Engineer: The target is a low molecular weight phosphotyrosine protein phosphatase from Dyella: MIRSVLFVCVGNLCRSPMAACMARHAMPWLHIDSAGLRAPPAQPAHPLAISAMDDWGVDLSAHRTKRLTRELASRHDLILTMDEMLRELIHQQHPSLRGRVQLMESAPIADPYGQPRTAFDACRRQLAGAVEAWTARLASLTAPPAGAAR

The starting design is a 67-residue minibinder: QTIEERLEELEDYFYDLFYYYYYELNQLYRAGGDSEEARRRRREIIRKMAALLREYERRRAAILASQ

Computed backbone of the complex, before any changes:
């Protein structure tokens, strides 16, 4: 039973905070969080990520970065990441997570950091599609939303 | 030297190394190829980056424990 999902990218500044924010909106009954393999401590999301999400109607301004730790990962049933390269890095850093780490989608979700706003818009659209697909997949695999004794 | 200054120096040192390897790994993945040499090269860089992440965490923990 999947009750929690952790989104992981490198910096926790762009891709994973946008994905987590979208996923919380789509699946409010799940515990959703995000982290980065090499995230600075407690920084806001990238300004262009915040702007791209504002245009989509979702407020990302409360996001604060954090690193992927063994403790954080252990509290999540499923870890979603942006490409095969990141999946392999997570496996090397945290070997006990093998089997929990899946890709957001088969096509890599490129890091928009350092790129113009249009790259953040494209990233947002790609992430939205991937979250939509995962929402459908998880809904078919999980119990209905409820306060069950779980 | 303050804890904050030590943490900032740690971030600067590891920032350049990590993103140097990450950029190179991205280029290798974009180039593709299924030869044993290409796969070995990608795995080698991944191992180096994973080692950098572990070393970063170890040094950060040591700095925080010193307060």
């Amino acid at each position: 039973m999947i009750r929690s999902v952790l989104f992981v990218c490198v910096g926790n500044l762009c891709r994973s905070p946008m994905a987590a924010c979208m996923a919380r909106h789509a699946m409010p009954w799940l515990h959703i969080d995000s982290a980065g393999l090499r995230a600075p401590p407690a920084q806001p999301a990238h300004p262009l990520a915040i702007s791209a999400m504002d245009d989509w109607g979702v407020d990302l301004s409360a996001h604060r970065t954090k690193r992927l730790t063994r403790e954080l990962a252990s509290r999540h049933d499923l870890i979603l990441t942006m490409d095969e390269m990141l999946r392999e890095l997570i496996h090397q850093q945290h070997p006990s997570l093998r089997g929990r780490v899946q890709l957001m989608e088969s096509a890599p979700i490129a890091d928009p950091y350092g790129q113009p706003r249009t790259a953040f818009d494209a990233c947002r659209r790609q992430l939205a599609g991937a979250v939509e697909a995962w929402t459908a997949r998880l809904a078919s695999l999980t119990a209905p939303p409820a306060g069950a004794a779980r | 030297q303050t804890i904050e200054e030590r943490l900032e120096e740690l971030e600067d040192y590891f920032y350049d190394l990590f993103y140097y390897y990450y950029y190179e790994l991205n280029q290798l993945y974009r180039a593709g190829g299924d030869s044993e040499e290409a796969r070995r090269r990608r795995r080698e860089i991944i191992r180096k980056m994973a080692a950098l992440l572990r070393e970063y965490e170890r040094r950060r923990a040591a700095i925080l424990a010193s307060q």

Analyst: Every structure and binding effect here is a model's prediction, not a measurement.

Engineer: With Phe18→Gln and Tyr29→Trp in its first helix, does the binder attach better?

Analyst: No, it is predicted to attach less well. Neither version has a reliable placement on the target, so contacts cannot explain why. The starting design remains our reference.

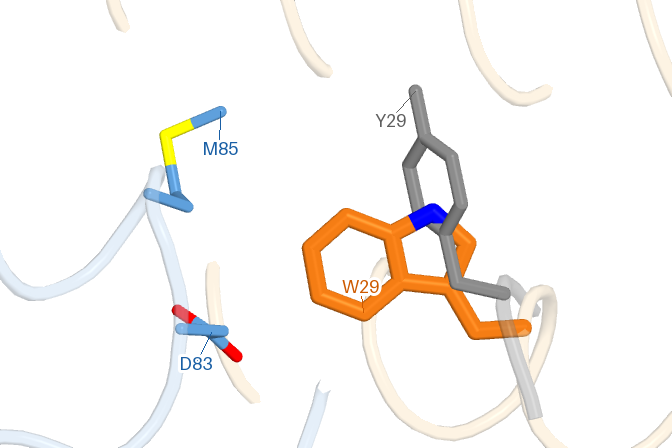
Tyr29→Trp near target Asp83 and Met85, the old binder overlaid on the new pose, with the old side chain gray, the new orange and target residues blue. Each close-up shows one of several predicted models, with close polar atoms joined by dashes; the discussion ignores those that don't recur across predictions.

Engineer: How does binding shift, if at all, with Glu11→Tyr in the first helix?

Analyst: Downward, in the model. An aromatic ring replaces a negative charge, but the pose stays too uncertain to interpret.

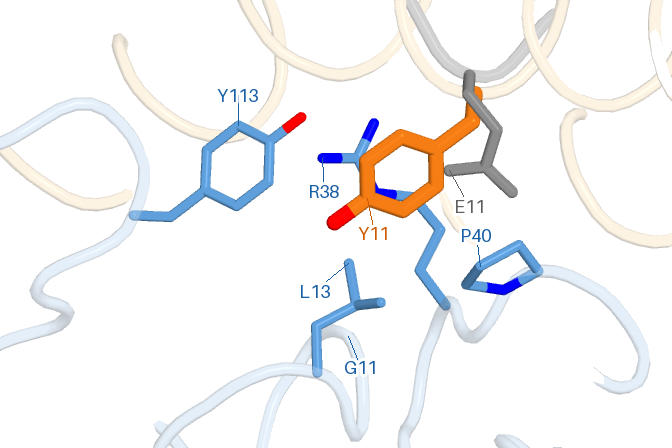
Glu11→Tyr near target Leu13, Arg38 and Pro40, the old binder overlaid on the new pose.

Engineer: Does Phe18→His, with Ile46→Lys and Arg54→Lys in the second helix, weaken or strengthen binding?

Analyst: The prediction is that it weakens. Two hydrophobic side chains become more polar, but with no dependable pose and three changes together, the cause is unclear.

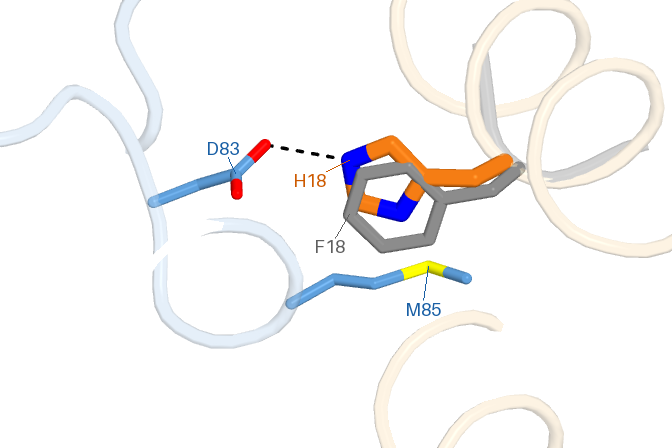
Phe18→His near target Asp83 and Met85, the old binder overlaid on the new pose.

Engineer: Stronger or weaker with Leu53→Lys in the second helix?

Analyst: Weaker, as computed. This trades a hydrophobic side chain for a charged one, and the binder still finds no convincing position.

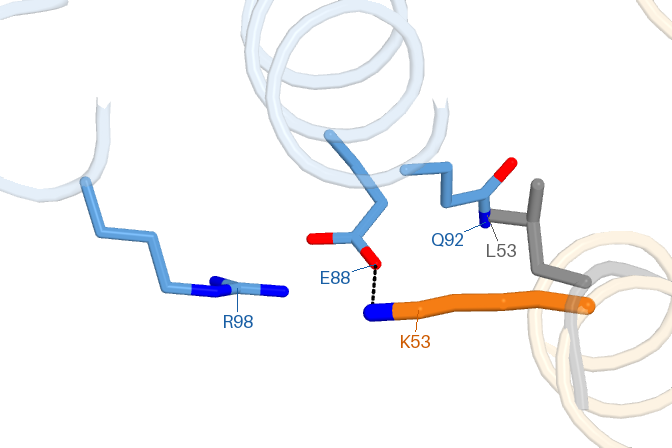
Leu53→Lys near target Glu88, Gln92 and Arg98, the old binder overlaid on the new pose.

Engineer: Is Tyr15→Arg in the first helix harmful or helpful?

Analyst: Helpful, the model predicts, and this mutant becomes the reference. The binder now has a credible pose, with Arg15 against the target's loop residue Arg38. Arginines can stack their flat ends despite their like charges, which may contribute here.

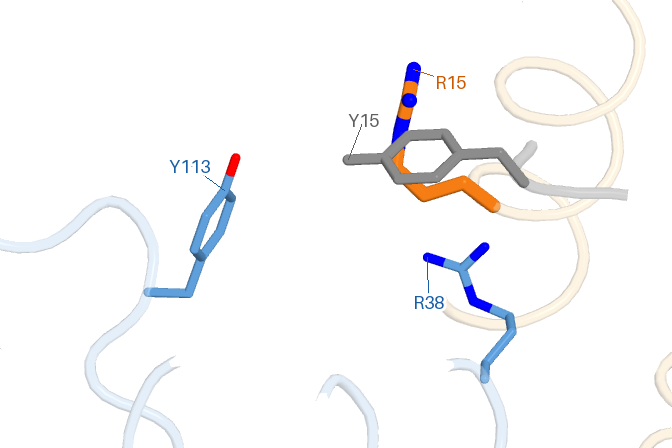
Tyr15→Arg with target Arg38 and Tyr113.

Engineer: Is Ala50→Leu, in the second helix, worse than the reference?

Analyst: No, predicted binding is comparable, so the reference stays. Alanine touches target Gln92, while leucine also reaches target Leu89 and Gln93. Binder Arg15 gains contact with target Tyr113, and binder Tyr19 hydrogen-bonds to target Asp111. However, binder Leu53 loses target Gln93, so the gains may be offset.

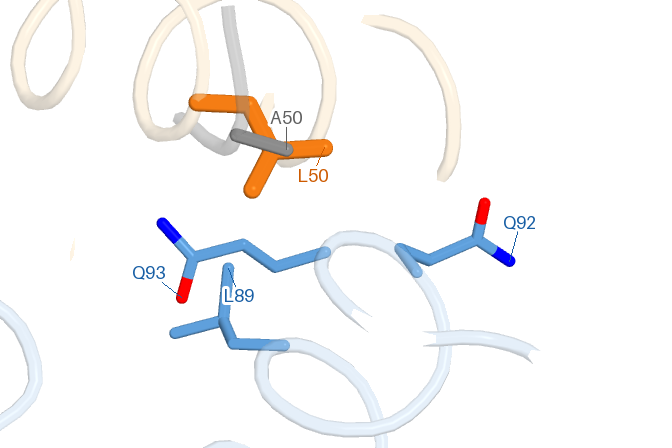
Ala50→Leu with target Leu89, Gln92 and Gln93.

Engineer: Does the binder attach better after Tyr19→Phe in the first helix?

Analyst: No, it is expected to attach less well. Tyr19 only grazes target Val10, Arg38 and Asp111, yet without its hydroxyl the pose becomes unreliable. That polar tip may suit the charged neighbors.

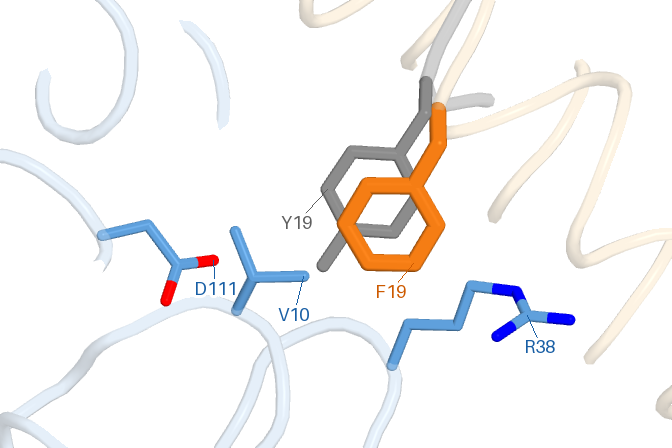
Tyr19→Phe with target Val10, Arg38 and Asp111.

Engineer: Which way does binding move with Asn26→Val, Ile46→Ala and Arg54→Lys?

Analyst: Sharply downward in the prediction, with no trustworthy pose left. In the reference, first-helix Asn26 rests on target Met85. On the second helix, Ile46 covers target Glu88, Leu89 and Gln92, and Arg54 brushes target Gln93. Shrinking Ile46 could leave a gap, but this mutant cannot separate the three effects.

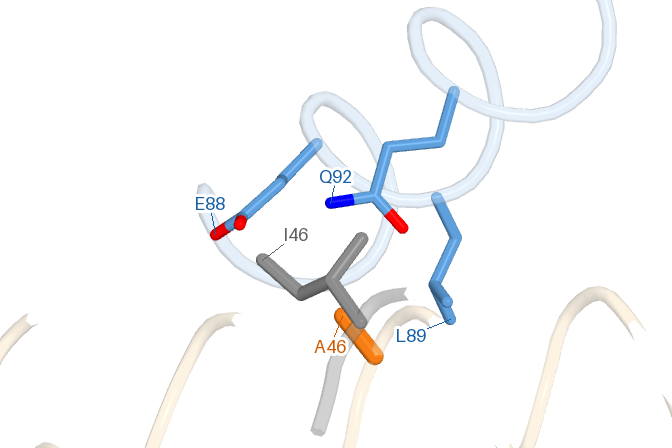
Ile46→Ala with target Glu88, Leu89 and Gln92.

Engineer: Do Glu11→Leu and Leu25→Val, both in the first helix, weaken or strengthen binding?

Analyst: They greatly weaken predicted binding and leave the pose uncertain. Glu11 forms a salt bridge with target Arg38, which leucine cannot do. Leu25 lies against target Met85, which the shorter valine may struggle to reach. Either loss could matter.

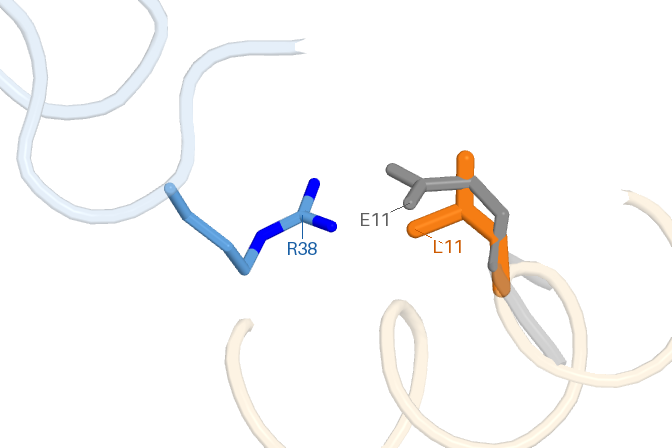
Glu11→Leu with target Arg38, the mutant overlaid on the earlier pose.

Engineer: Is binding stronger or weaker with Met49→Trp in the second helix?

Analyst: Much weaker, by the model's estimate. Flexible Met49 fits against target Leu89, whereas tryptophan gives no settled pose. Its rigid double ring is probably too bulky for this spot.

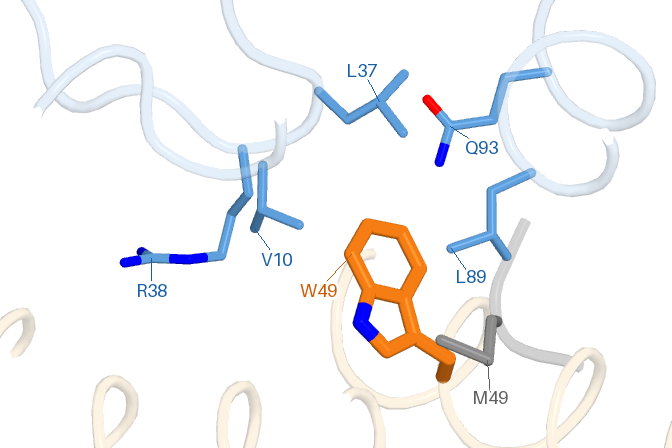
Met49→Trp with target Val10, Leu37, Arg38, Leu89 and Gln93.

Engineer: Does Glu11→Lys harm or help the complex?

Analyst: It is predicted to do great harm, and the placement becomes unreliable. A positive charge replaces the acid that pairs with target Arg38, plausibly turning attraction into repulsion. Tyrosine and leucine, also tried here, lack that negative charge too.

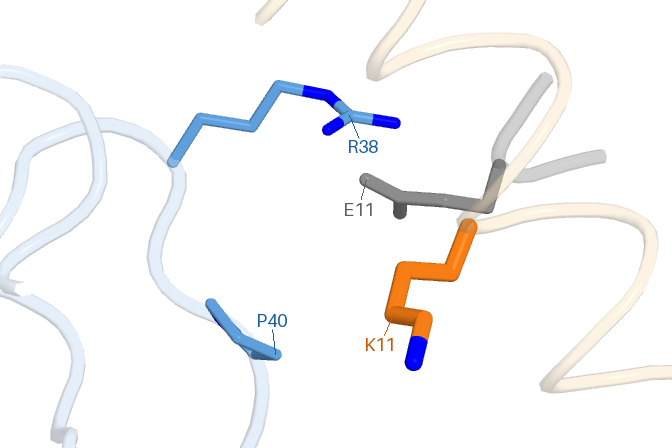
Glu11→Lys with target Arg38 and Pro40.

Engineer: Does Leu53→Phe bind worse than the reference?

Analyst: Yes, far worse in the model. Leu53 nestles against target Leu37, Arg38 and Gln93, and phenylalanine loses that defined pose. Since lysine also fared poorly, the site seems to prefer a compact hydrophobic side chain.

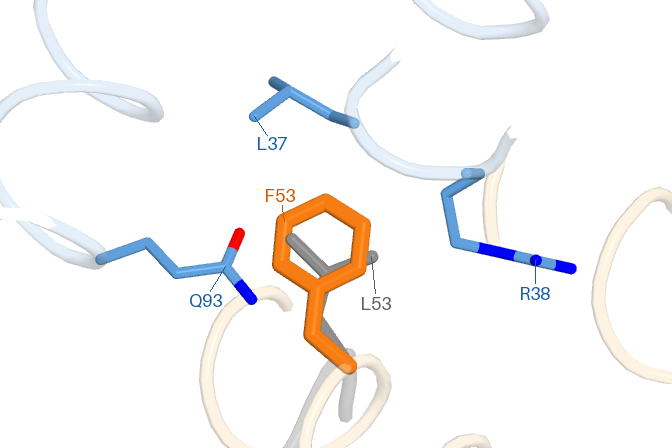
Leu53→Phe with target Leu37, Arg38 and Gln93.

Engineer: Is attachment better with Arg47→Glu and Ala50→Val in the second helix?

Analyst: Yes, predicted attachment improves, making this the reference. Arg47 only skims target Gln92, and Glu47 has no lasting contact. Val50 keeps alanine's contact with target Gln92 and adds Gln93. Modest extra bulk may fit well, though leucine brought no gain and the charge reversal could be responsible.

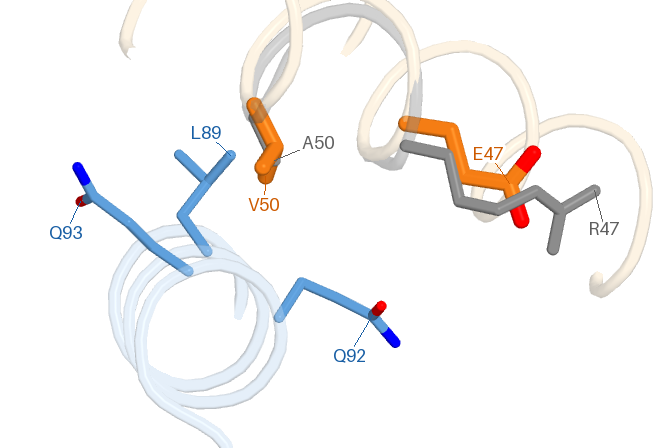
Ala50→Val and Arg47→Glu with target Leu89, Gln92 and Gln93.

Engineer: What shift, if any, comes with Arg43→Gln in the second helix?

Analyst: A large upward one in predicted binding, so this mutant takes over as the reference. Arg43 has no consistent partner, while Gln43 hydrogen-bonds to target Gln92. Two amides can both donate and accept hydrogen bonds, and this pairing likely helps anchor the helix.

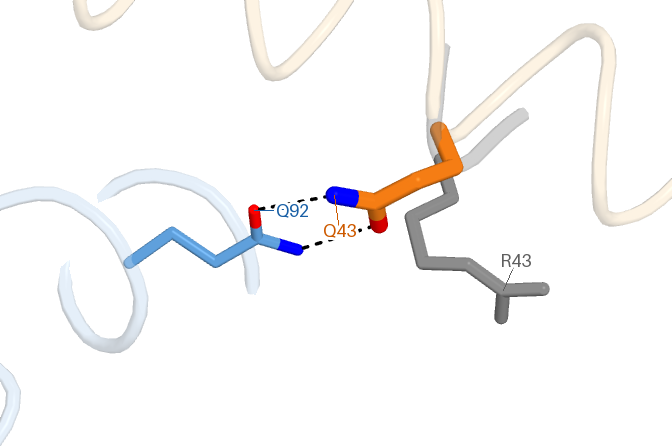
Arg43→Gln with target Gln92.

Engineer: Does Tyr56→Phe in the second helix weaken or strengthen binding?

Analyst: It weakens computed binding. Both rings lie against target Arg67, and binder Glu11 even gains a salt bridge to that arginine. The contacts don't explain the decline.

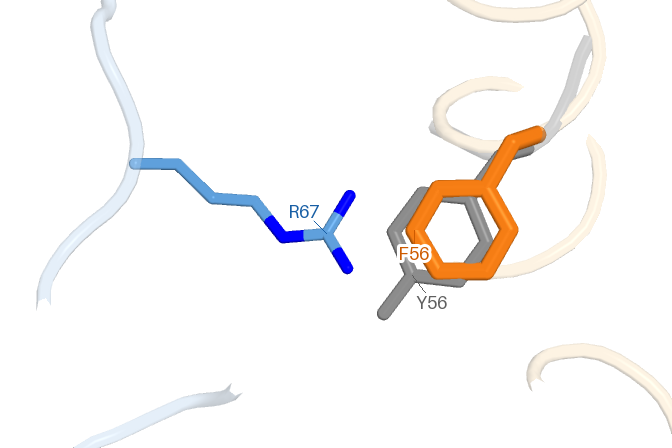
Tyr56→Phe with target Arg67.

Engineer: Stronger or weaker when Tyr56→Phe comes with Glu11→Asp and, in the second helix, Arg60→Glu?

Analyst: Neither, about equal as modelled, so the reference stands. Asp11 keeps the salt bridge to target Arg38 and adds a backbone hydrogen bond with it. The ring at binder position 56 moves from target Arg67 to Arg38. Glu60 pairs with target Arg67, where Arg60 had no stable contact. But binder Glu57 loses its bridge to target Arg67, and binder Arg15 brings its positive charge close to target Arg38. Gains and losses may cancel.

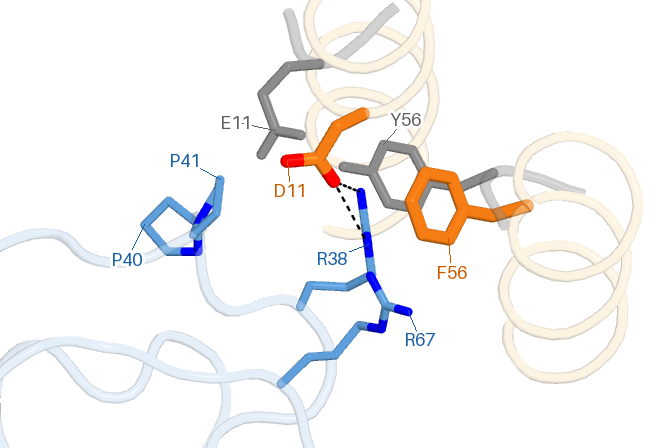
Glu11→Asp and Tyr56→Phe with target Arg38, Pro40, Pro41 and Arg67.

Engineer: Are Phe14→Tyr, Tyr22→Leu and Asn26→Ser, all in the first helix, harmful or helpful?

Analyst: Helpful, according to the prediction, and they are kept. The partners are unchanged: binder position 14 just grazes target Arg38, position 22 meets target Val10 and Met85, and position 26 meets target Met85. Smaller side chains may sit more comfortably on that hydrophobic patch, but no single change can be credited.

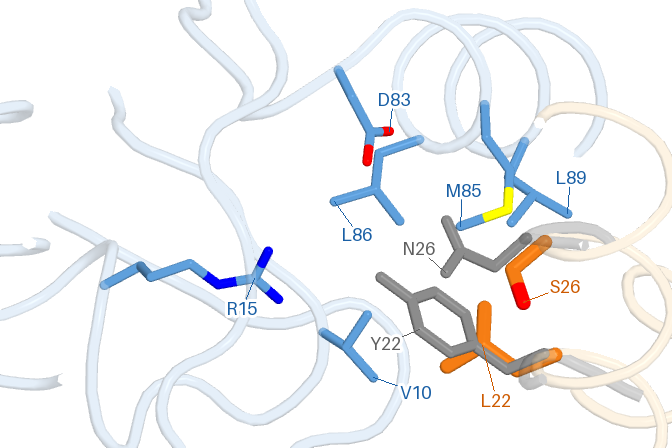
Tyr22→Leu and Asn26→Ser with target Val10, Asp83, Met85 and Leu89.

Engineer: Which design is best overall?

Analyst: That last mutant, with a confident modelled interface and far better predicted binding than the start. It carries Phe14→Tyr, Tyr15→Arg, Tyr22→Leu, Asn26→Ser, Arg43→Gln, Arg47→Glu and Ala50→Val.

Its sequence is: QTIEERLEELEDYYRDLFYYYLYELSQLYRAGGDSEEARRRRQEIIEKMVALLREYERRRAAILASQ

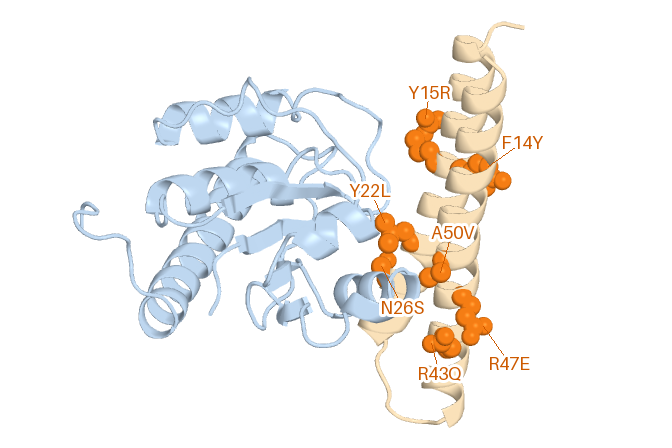
The final complex, with the target pale blue, the binder pale orange and the changed side chains as orange spheres.

Engineer: What does this target want from a binder?

Analyst: The predictions favor acids facing its loop arginines. Binder Glu11 pairs with target Arg38 and Arg67, and binder Glu57 with target Arg67. Binder Arg15 and Phe18 lie against target Arg38, and binder Tyr56 against target Arg67.

They also favor well-fitted hydrophobic cover for target Val10, Met85 and Leu89, supplied by binder Tyr19, Leu22, Leu25, Tyr29, Ile46 and Met49, with small Ser26 alongside. Target Gln92 and Gln93 suit a mix: compact binder Val50 and Leu53 for packing, Gln43 for a hydrogen bond to Gln92, and Arg54 for hydrogen bonds to their backbone.

In the binder, the predictions argue against losing the negative charge at 11, placing bulky rings at 49 or 53, putting lysine at 53, or removing just the hydroxyl from Tyr19 or Tyr56.